Gamma-crystallin B, a structural protein of the eye lens, presents a chemically mixed site. Arginines lie near aspartates, among aromatic rings and nonpolar side chains, so a binder must accommodate both kinds of charge while finding surfaces to pack against. The binder here is a 113-residue nanobody with three recognition loops, CDR1 to CDR3. All structures and effects on binding below come from computer prediction, with no laboratory measurement behind them.

Target: MGKITFFEDRSFQGRCYECSSDCPNLQTYFSRCNSVRVDSGCWMLYERPNYQGHQYFLRRGEYPDYQQWMGFSDSIRSCCLIPQHSGTYRMRIYEKDDFRGQMSEITDDCLSLQDRFHFSEIHSLNVMEGCWVLYEMPSYRGRQYLLRPGEYRRYLDWGAANAKVGSFRRVMDFY

Starting nanobody: QVQLQESGGGLVQAGGSLRLSCAASGNTYILDLMGWYRQAPGKEREFVAAISRGGTTDYADSVKGRFTISRDNAKNTVYLQMNSLKPEDTAVYYCASLDFPYWGQGTQVTVSS

The two are predicted to dock like this:
Amino acid sequence: MGKITFFEDRSFQGRCYECSSDCPNLQTYFSRCNSVRVDSGCWMLYERPNYQGHQYFLRRGEYPDYQQWMGFSDSIRSCCLIPQHSGTYRMRIYEKDDFRGQMSEITDDCLSLQDRFHFSEIHSLNVMEGCWVLYEMPSYRGRQYLLRPGEYRRYLDWGAANAKVGSFRRVMDFY
Amino acid sequence: QVQLQESGGGLVQAGGSLRLSCAASGNTYILDLMGWYRQAPGKEREFVAAISRGGTTDYADSVKGRFTISRDNAKNTVYLQMNSLKPEDTAVYYCASLDFPYWGQGTQVTVSS
């Protein structure tokens, strides 16, 4: 179980609502989200109900405004608790759709795809162990996409509008 | 808890230089990717530069060649050397962890024409 508290106003003010697990629809509990406190677990927040729209990865800590999770607005309508994983992390990334083309095996975080692999696009991937977050830009910036174990045969399968990937990291709880 | 404290801001003429410092204290063992953001009045906070514990750097295009980020891991301190400053560099500069939600209070940099 995790613990996350949503606040309607900045700096942890106003109406609040606490979750301990996945919530597919937050609309009935608040109308806007301008600050968040994560007391335990790693979470993915979603702009729209049912885990749709922009995705925002949050670790344990305090987020006094939505820019702190790189949010585009105060719209948060669903959330999920990312499964805690101990042990090895593994995924394979592919140059082309459907696991075709050049393959790279990944076991650790990557700050810049361009610097490490000399490319900036991923068209398919297979997550074998652990959860990961993909980022559109280097240094964990830009659009964010949660990857759970499983097959992603096209970038649409992780919710992206294009194949651009600048960085990625493992979902690890350091507390 | 981690606390981040910026210093070194101030008023400088265009073309001048400033060096910002960010001292990290508390449970700093968990910090890897550190960096700087800035926010001008009425604008969104924007990325400036980042540096990993291993020394890998990343810069916004608007500051490449003029700003240099560095760090002293023994002192848990990150630095931003800002050269060839322009009036558009005027902003509050925030030290931040890009791994965790830790932010400093900000330091004002004002570049006069």

Residues are numbered sequentially along each chain, without an antibody numbering scheme. Each mutant is made from and compared with the reference, the best design so far.

## Mutant 1: G54D

Problem. The binder's Gly54, in CDR2, has no steady target contact. How does G54D alter recognition of the target?

Solution. Predicted recognition is essentially unchanged. Asp54 also finds no partner, and the starting design remains the reference.

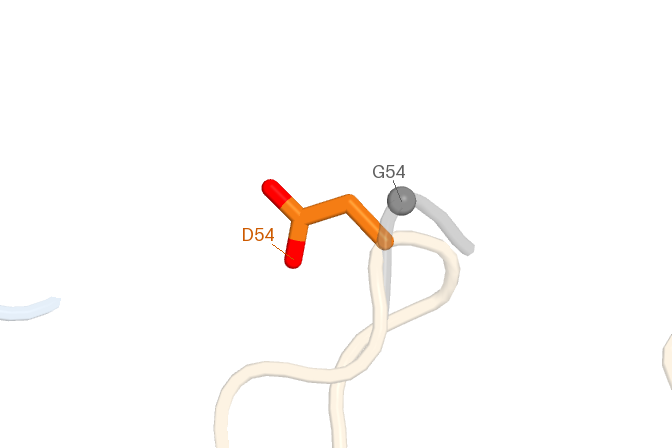
G54D, with no target residue near enough to draw; close-ups show old side chains in gray, new ones in orange and target residues in blue. Here and below, any dashes link polar atoms that lie close in one sampled model; some don't hold up in repeat predictions, and the text doesn't count them.

## Mutant 2: D99Y

Problem. The binder's Asp99, in CDR3, forms a salt bridge with target Arg169 and a backbone hydrogen bond to Arg59. Is binding preserved in D99Y?

Solution. No, predicted binding is reduced, and the mutation is dropped. The model cannot place this mutant reliably. A small acid probably suits these arginines better than a bulky, neutral ring.

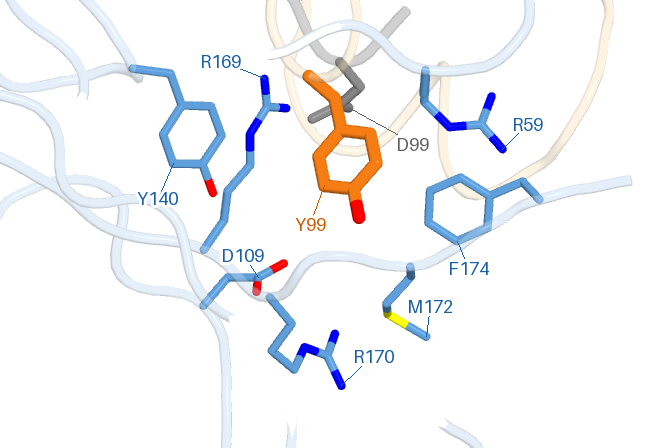
D99Y amid target residues including Arg59, Asp109 and Arg169.

## Mutant 3: D32N

Problem. The binder's Asp32, in CDR1, makes no lasting contact. Is binding tighter or looser after D32N?

Solution. Neither, by prediction, so the reference stands. Asn32 stays unengaged, and a new backbone hydrogen bond from binder Asp99 to target Arg169 brings no evident benefit.

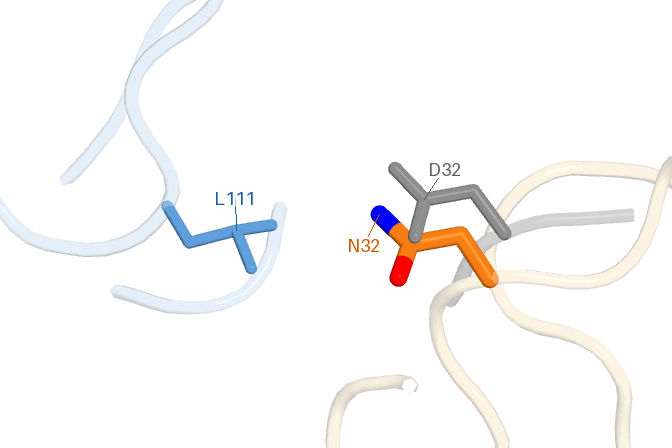
D32N with target Leu111.

## Mutant 4: I30V

Problem. The binder's Ile30, in CDR1, grazes target Tyr175. Does binding go down after I30V?

Solution. No, it stays level in the model, and Ile30 is retained. Valine grazes the same ring, suggesting that the missing carbon contributes little.

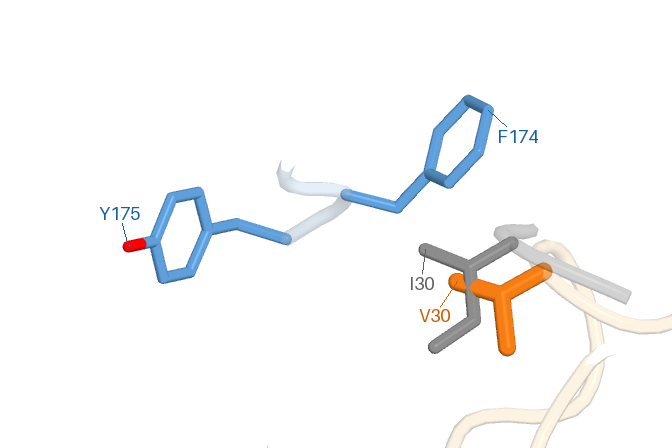
I30V beside target Phe174 and Tyr175.

## Mutant 5: L98T and F100Y

Problem. In the binder's CDR3, Leu98 brushes target Ser139, Tyr140 and Arg169, while Phe100 packs against Arg59 and Phe174. Do L98T and F100Y make the binder less sticky?

Solution. No, it is predicted to be about equally sticky, and the pair is set aside. Thr98 makes a backbone hydrogen bond to Arg169. Tyr100 lies against Arg59, Arg60 and Tyr175, and hydrogen bonds to Asp173 and the Phe174 backbone. Elsewhere, binder Thr56 meets Leu111 and Asp99 pairs with Arg59. These added contacts yield no net gain, and the two mutations' effects cannot be separated here.

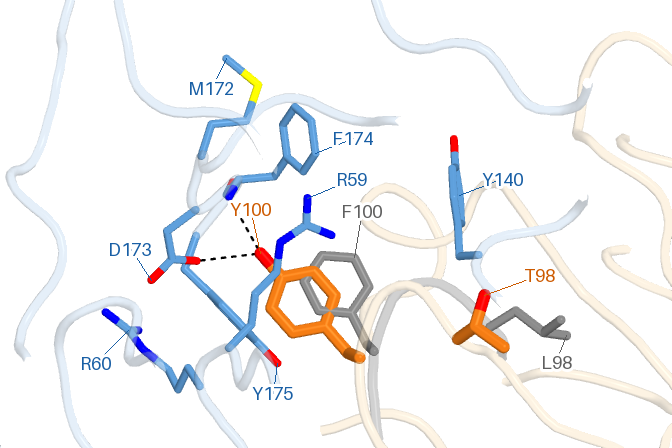
L98T and F100Y with target residues including Arg59, Tyr140, Asp173 and Phe174.

## Mutant 6: Y102F

Problem. The binder's Tyr102, in CDR3, has no consistent target partner. How does Y102F affect recognition?

Solution. Computed recognition is much the same, so tyrosine stays. Phe102 is equally unengaged, and the hydroxyl appears dispensable in this design.

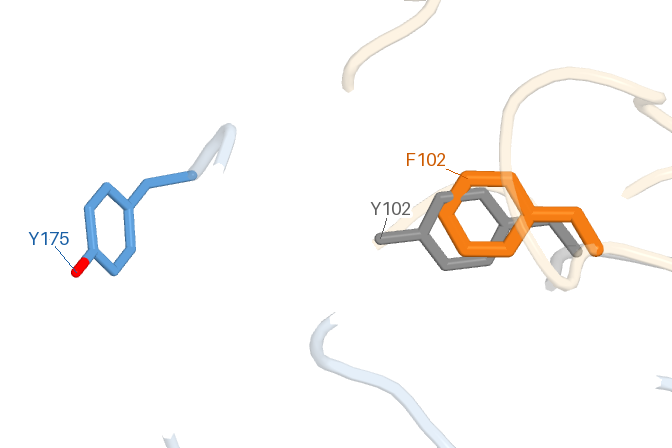
Y102F near target Tyr175.

## Mutant 7: L33E

Problem. The binder's Leu33, in CDR1, rests against target Leu111, Ser139 and Tyr140. Does binding survive L33E?

Solution. Yes, and it is predicted to improve greatly. This mutant becomes the reference. Glu33 still packs against Leu111 and Tyr140 and adds a hydrogen bond to Tyr140, although it sits near the like charge of Asp109. Binder Phe47 now reaches Ser139, and Thr56 reaches Leu111 and Asp115. Removing the branched leucine may let neighbouring residues settle closer, so the gain need not come from the charge.

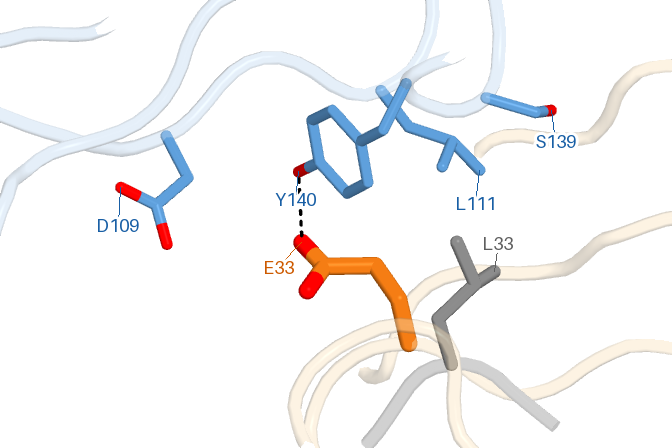
L33E with target Asp109, Leu111, Ser139 and Tyr140.

## Mutant 8: D32N

Problem. In the new reference, the binder's Asp32 lies close to target Asp109, another negative charge. Tighter or looser binding after D32N?

Solution. Neither, really, in the prediction, and Asp32 stays. Asn32 removes the like-charge pairing and just brushes Phe174, which suggests that any repulsion is mild.

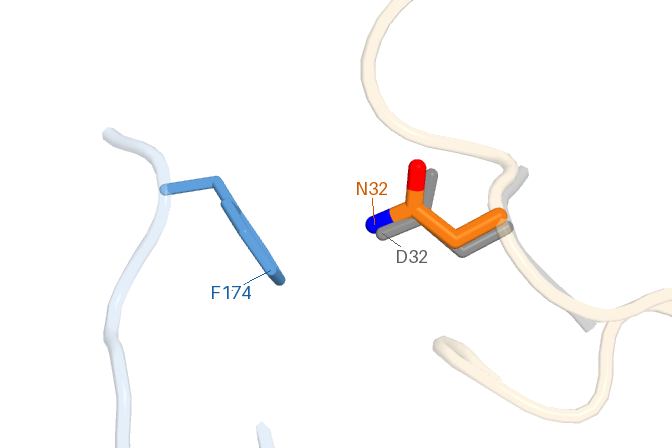
D32N beside target Phe174.

## Mutant 9: E33I and L98W

Problem. The binder's Glu33 contacts target Leu111 and Tyr140. Its Leu98 now packs against Ser139 and Tyr140, with a backbone hydrogen bond to Arg169. Does binding fall with E33I and L98W?

Solution. Yes, predicted binding falls sharply, and both are discarded. No dependable pose emerges. A branched hydrophobe and a large indole may crowd the area around Tyr140, but either mutation could be responsible.

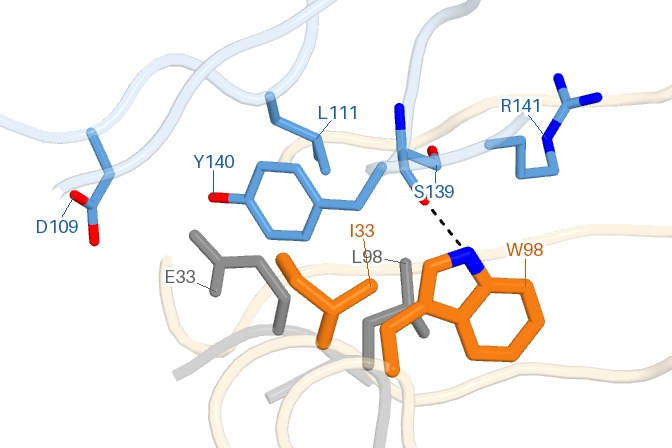
E33I and L98W with target residues including Leu111, Ser139 and Tyr140.

## Mutant 10: D58T and F100E

Problem. The binder's Asp58, in CDR2, packs against target Pro138, hydrogen bonds to Ser139 and forms a salt bridge with Arg141. Its Phe100 lies on Arg59 and Phe174. Is the binder less sticky with D58T and F100E?

Solution. Yes, far less sticky by prediction, so the reference holds. The model finds no convincing arrangement. Removing both a paired charge and a packing ring plausibly undermines two anchors, though their shares are unknown.

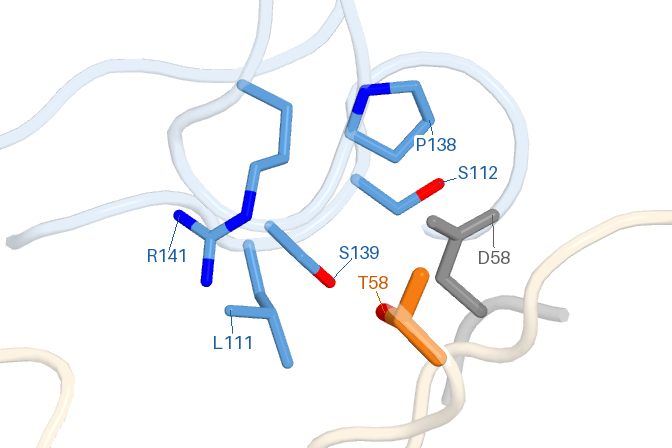
D58T with target residues including Pro138, Ser139 and Arg141.

## Mutant 11: F100Y

Problem. The binder's Phe100 still packs against target Arg59 and Phe174. How does F100Y alone alter recognition?

Solution. Predicted recognition improves, and Tyr100 joins Glu33 in the reference. The ring keeps both partners and adds Arg60 and Tyr175, with hydrogen bonds to Asp173 and the Phe174 backbone. Tyrosine seems to suit a surface offering both flat packing and polar partners. The level result of mutant 5 could reflect either its L98T or its leucine at position 33.

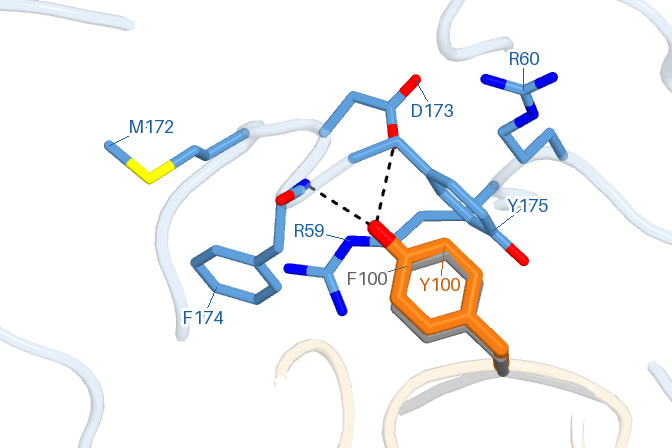
F100Y with target residues including Arg59, Arg60, Asp173, Phe174 and Tyr175.

## Mutant 12: G54D

Problem. The binder's Gly54 remains out of steady contact. Is binding preserved with G54D on this reference?

Solution. Yes, essentially preserved in the model, and glycine stays. Asp54 again engages nothing, so its charge presumably has little to act on.

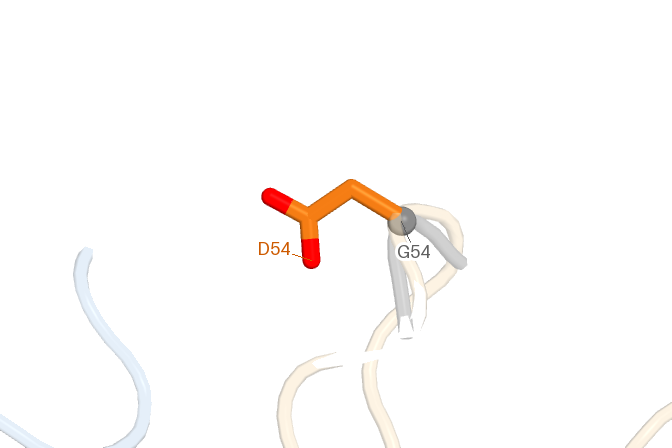
G54D, with no target residue close enough to show.

## Mutant 13: Y100H

Problem. The binder's Tyr100 packs against target Arg59, Arg60, Phe174 and Tyr175, and hydrogen bonds to Asp173 and the Phe174 backbone. Is binding tighter or looser after Y100H?

Solution. Much looser, the model predicts, so tyrosine is kept. His100 retains only the packing against Phe174. Its smaller ring probably cannot span the patch or reach the partners of tyrosine's hydroxyl.

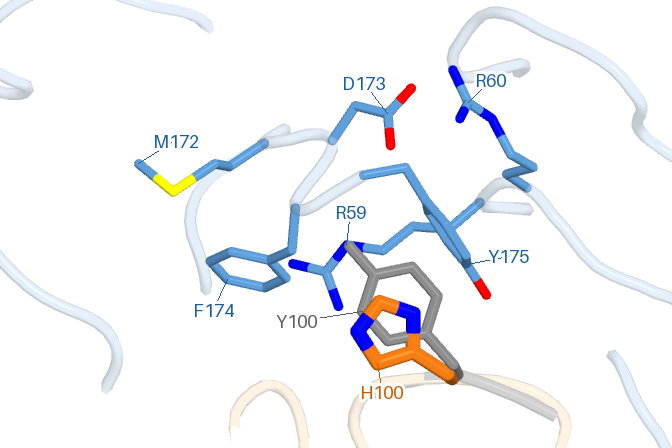
Y100H with target residues including Arg59, Asp173 and Phe174.

## Mutant 14: D99I and Y100D

Problem. The binder's Asp99 now makes a backbone hydrogen bond to target Arg59, while Tyr100 spans Arg59, Arg60 and Asp173 through Tyr175. Does binding decline with D99I and Y100D?

Solution. Yes, computed binding declines steeply, and neither is kept. Ile99 preserves the backbone bond and meets Phe174, but Asp100 has only a hydrogen bond to Tyr175. Binder Ile30 and Glu33 lose their packing on Phe174 and Leu111 respectively, while Tyr29 gains Phe174 and Glu44 gains Gln67. Losing the ring is a plausible cause, given Y100H, but D99I may contribute.

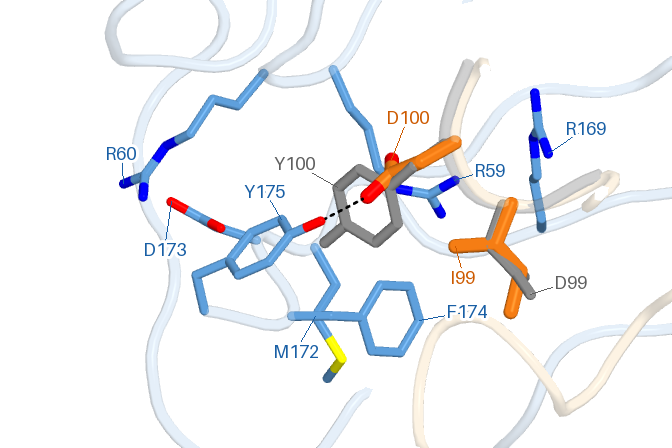
D99I and Y100D with target residues including Arg59, Arg169, Phe174 and Tyr175.

## Mutant 15: E33A and T57I

Problem. The binder's Glu33 packs against target Leu111 and Tyr140 and hydrogen bonds to the latter, close to Asp109. Its Thr57, in CDR2, skims Leu111, Ser112 and Asp115. Do E33A and T57I reduce stickiness?

Solution. No, the binder is predicted to become stickier, and both enter the reference. Ala33 only grazes Leu111 and Tyr140, while Ile57 makes a backbone hydrogen bond to Asp115. Binder Ser52 gains contact with Leu111, Thr56 with Ser112, and Tyr29 with Tyr175. Less bulk and no acid near Asp109 may let CDR2 settle closer. Neither mutation can take sole credit, but glutamate is evidently not required at position 33.

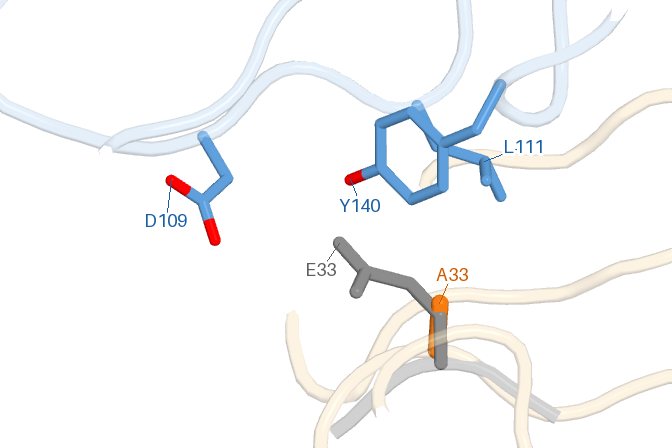
E33A with target Asp109, Leu111 and Tyr140.

## Mutant 16: P101G

Problem. The binder's Pro101, in CDR3, sits against target Gly61, Glu62 and Tyr63. What does P101G do to recognition?

Solution. Predicted recognition worsens greatly, so proline stays. Gly101 makes backbone hydrogen bonds with Arg60, Glu62 and Tyr63, but the ring's packing disappears. Binder Ala50 also loses Leu111, and Ile57 loses its bond to Asp115. Proline probably supplies both a packing surface and loop rigidity that these new bonds cannot replace.

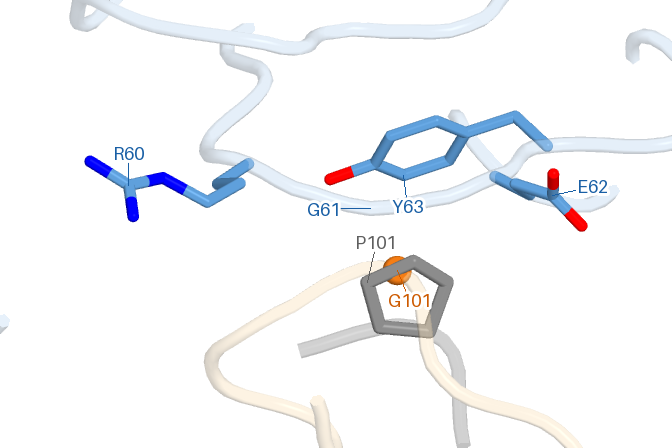
P101G with target Arg60, Gly61, Glu62 and Tyr63.

## What the target asks of a binder

The best design is mutant 15, carrying L33A, T57I and F100Y relative to the start. It is predicted to bind far better than the starting nanobody, with a confidently modelled interface.

Final nanobody: QVQLQESGGGLVQAGGSLRLSCAASGNTYILDAMGWYRQAPGKEREFVAAISRGGTIDYADSVKGRFTISRDNAKNTVYLQMNSLKPEDTAVYYCASLDYPYWGQGTQVTVSS

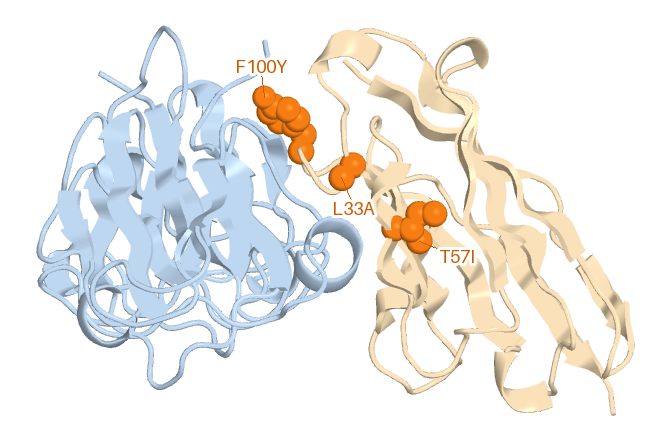
The final complex, with the target in pale blue, the binder in pale orange and side chains that differ from the start as orange spheres.

The predictions favor a CDR3 built around tyrosine at 100, packing and hydrogen bonding across the target's Arg59, Arg60 and Asp173 to Tyr175, and proline at 101 against Gly61 to Tyr63. They also support aspartates at binder positions 99 and 58, facing Arg59 and Arg141, and leucine at 98 against Ser139 and Tyr140, although the evidence for 58 and 98 comes only from double mutants.

Near target Leu111, they favor alanine at binder position 33 together with isoleucine at 57, with CDR2 lying along Leu111, Ser112 and Asp115. Framework Phe47 and Trp103 add contacts but are untested. The substitutions tried at 30, 32, 54 and 102 make little difference.

The predictions argue against histidine at 100, glycine at 101 and tyrosine at 99. Acids at 100 and added hydrophobic bulk around target Tyr140 also look unfavorable, though both appear only in paired mutations.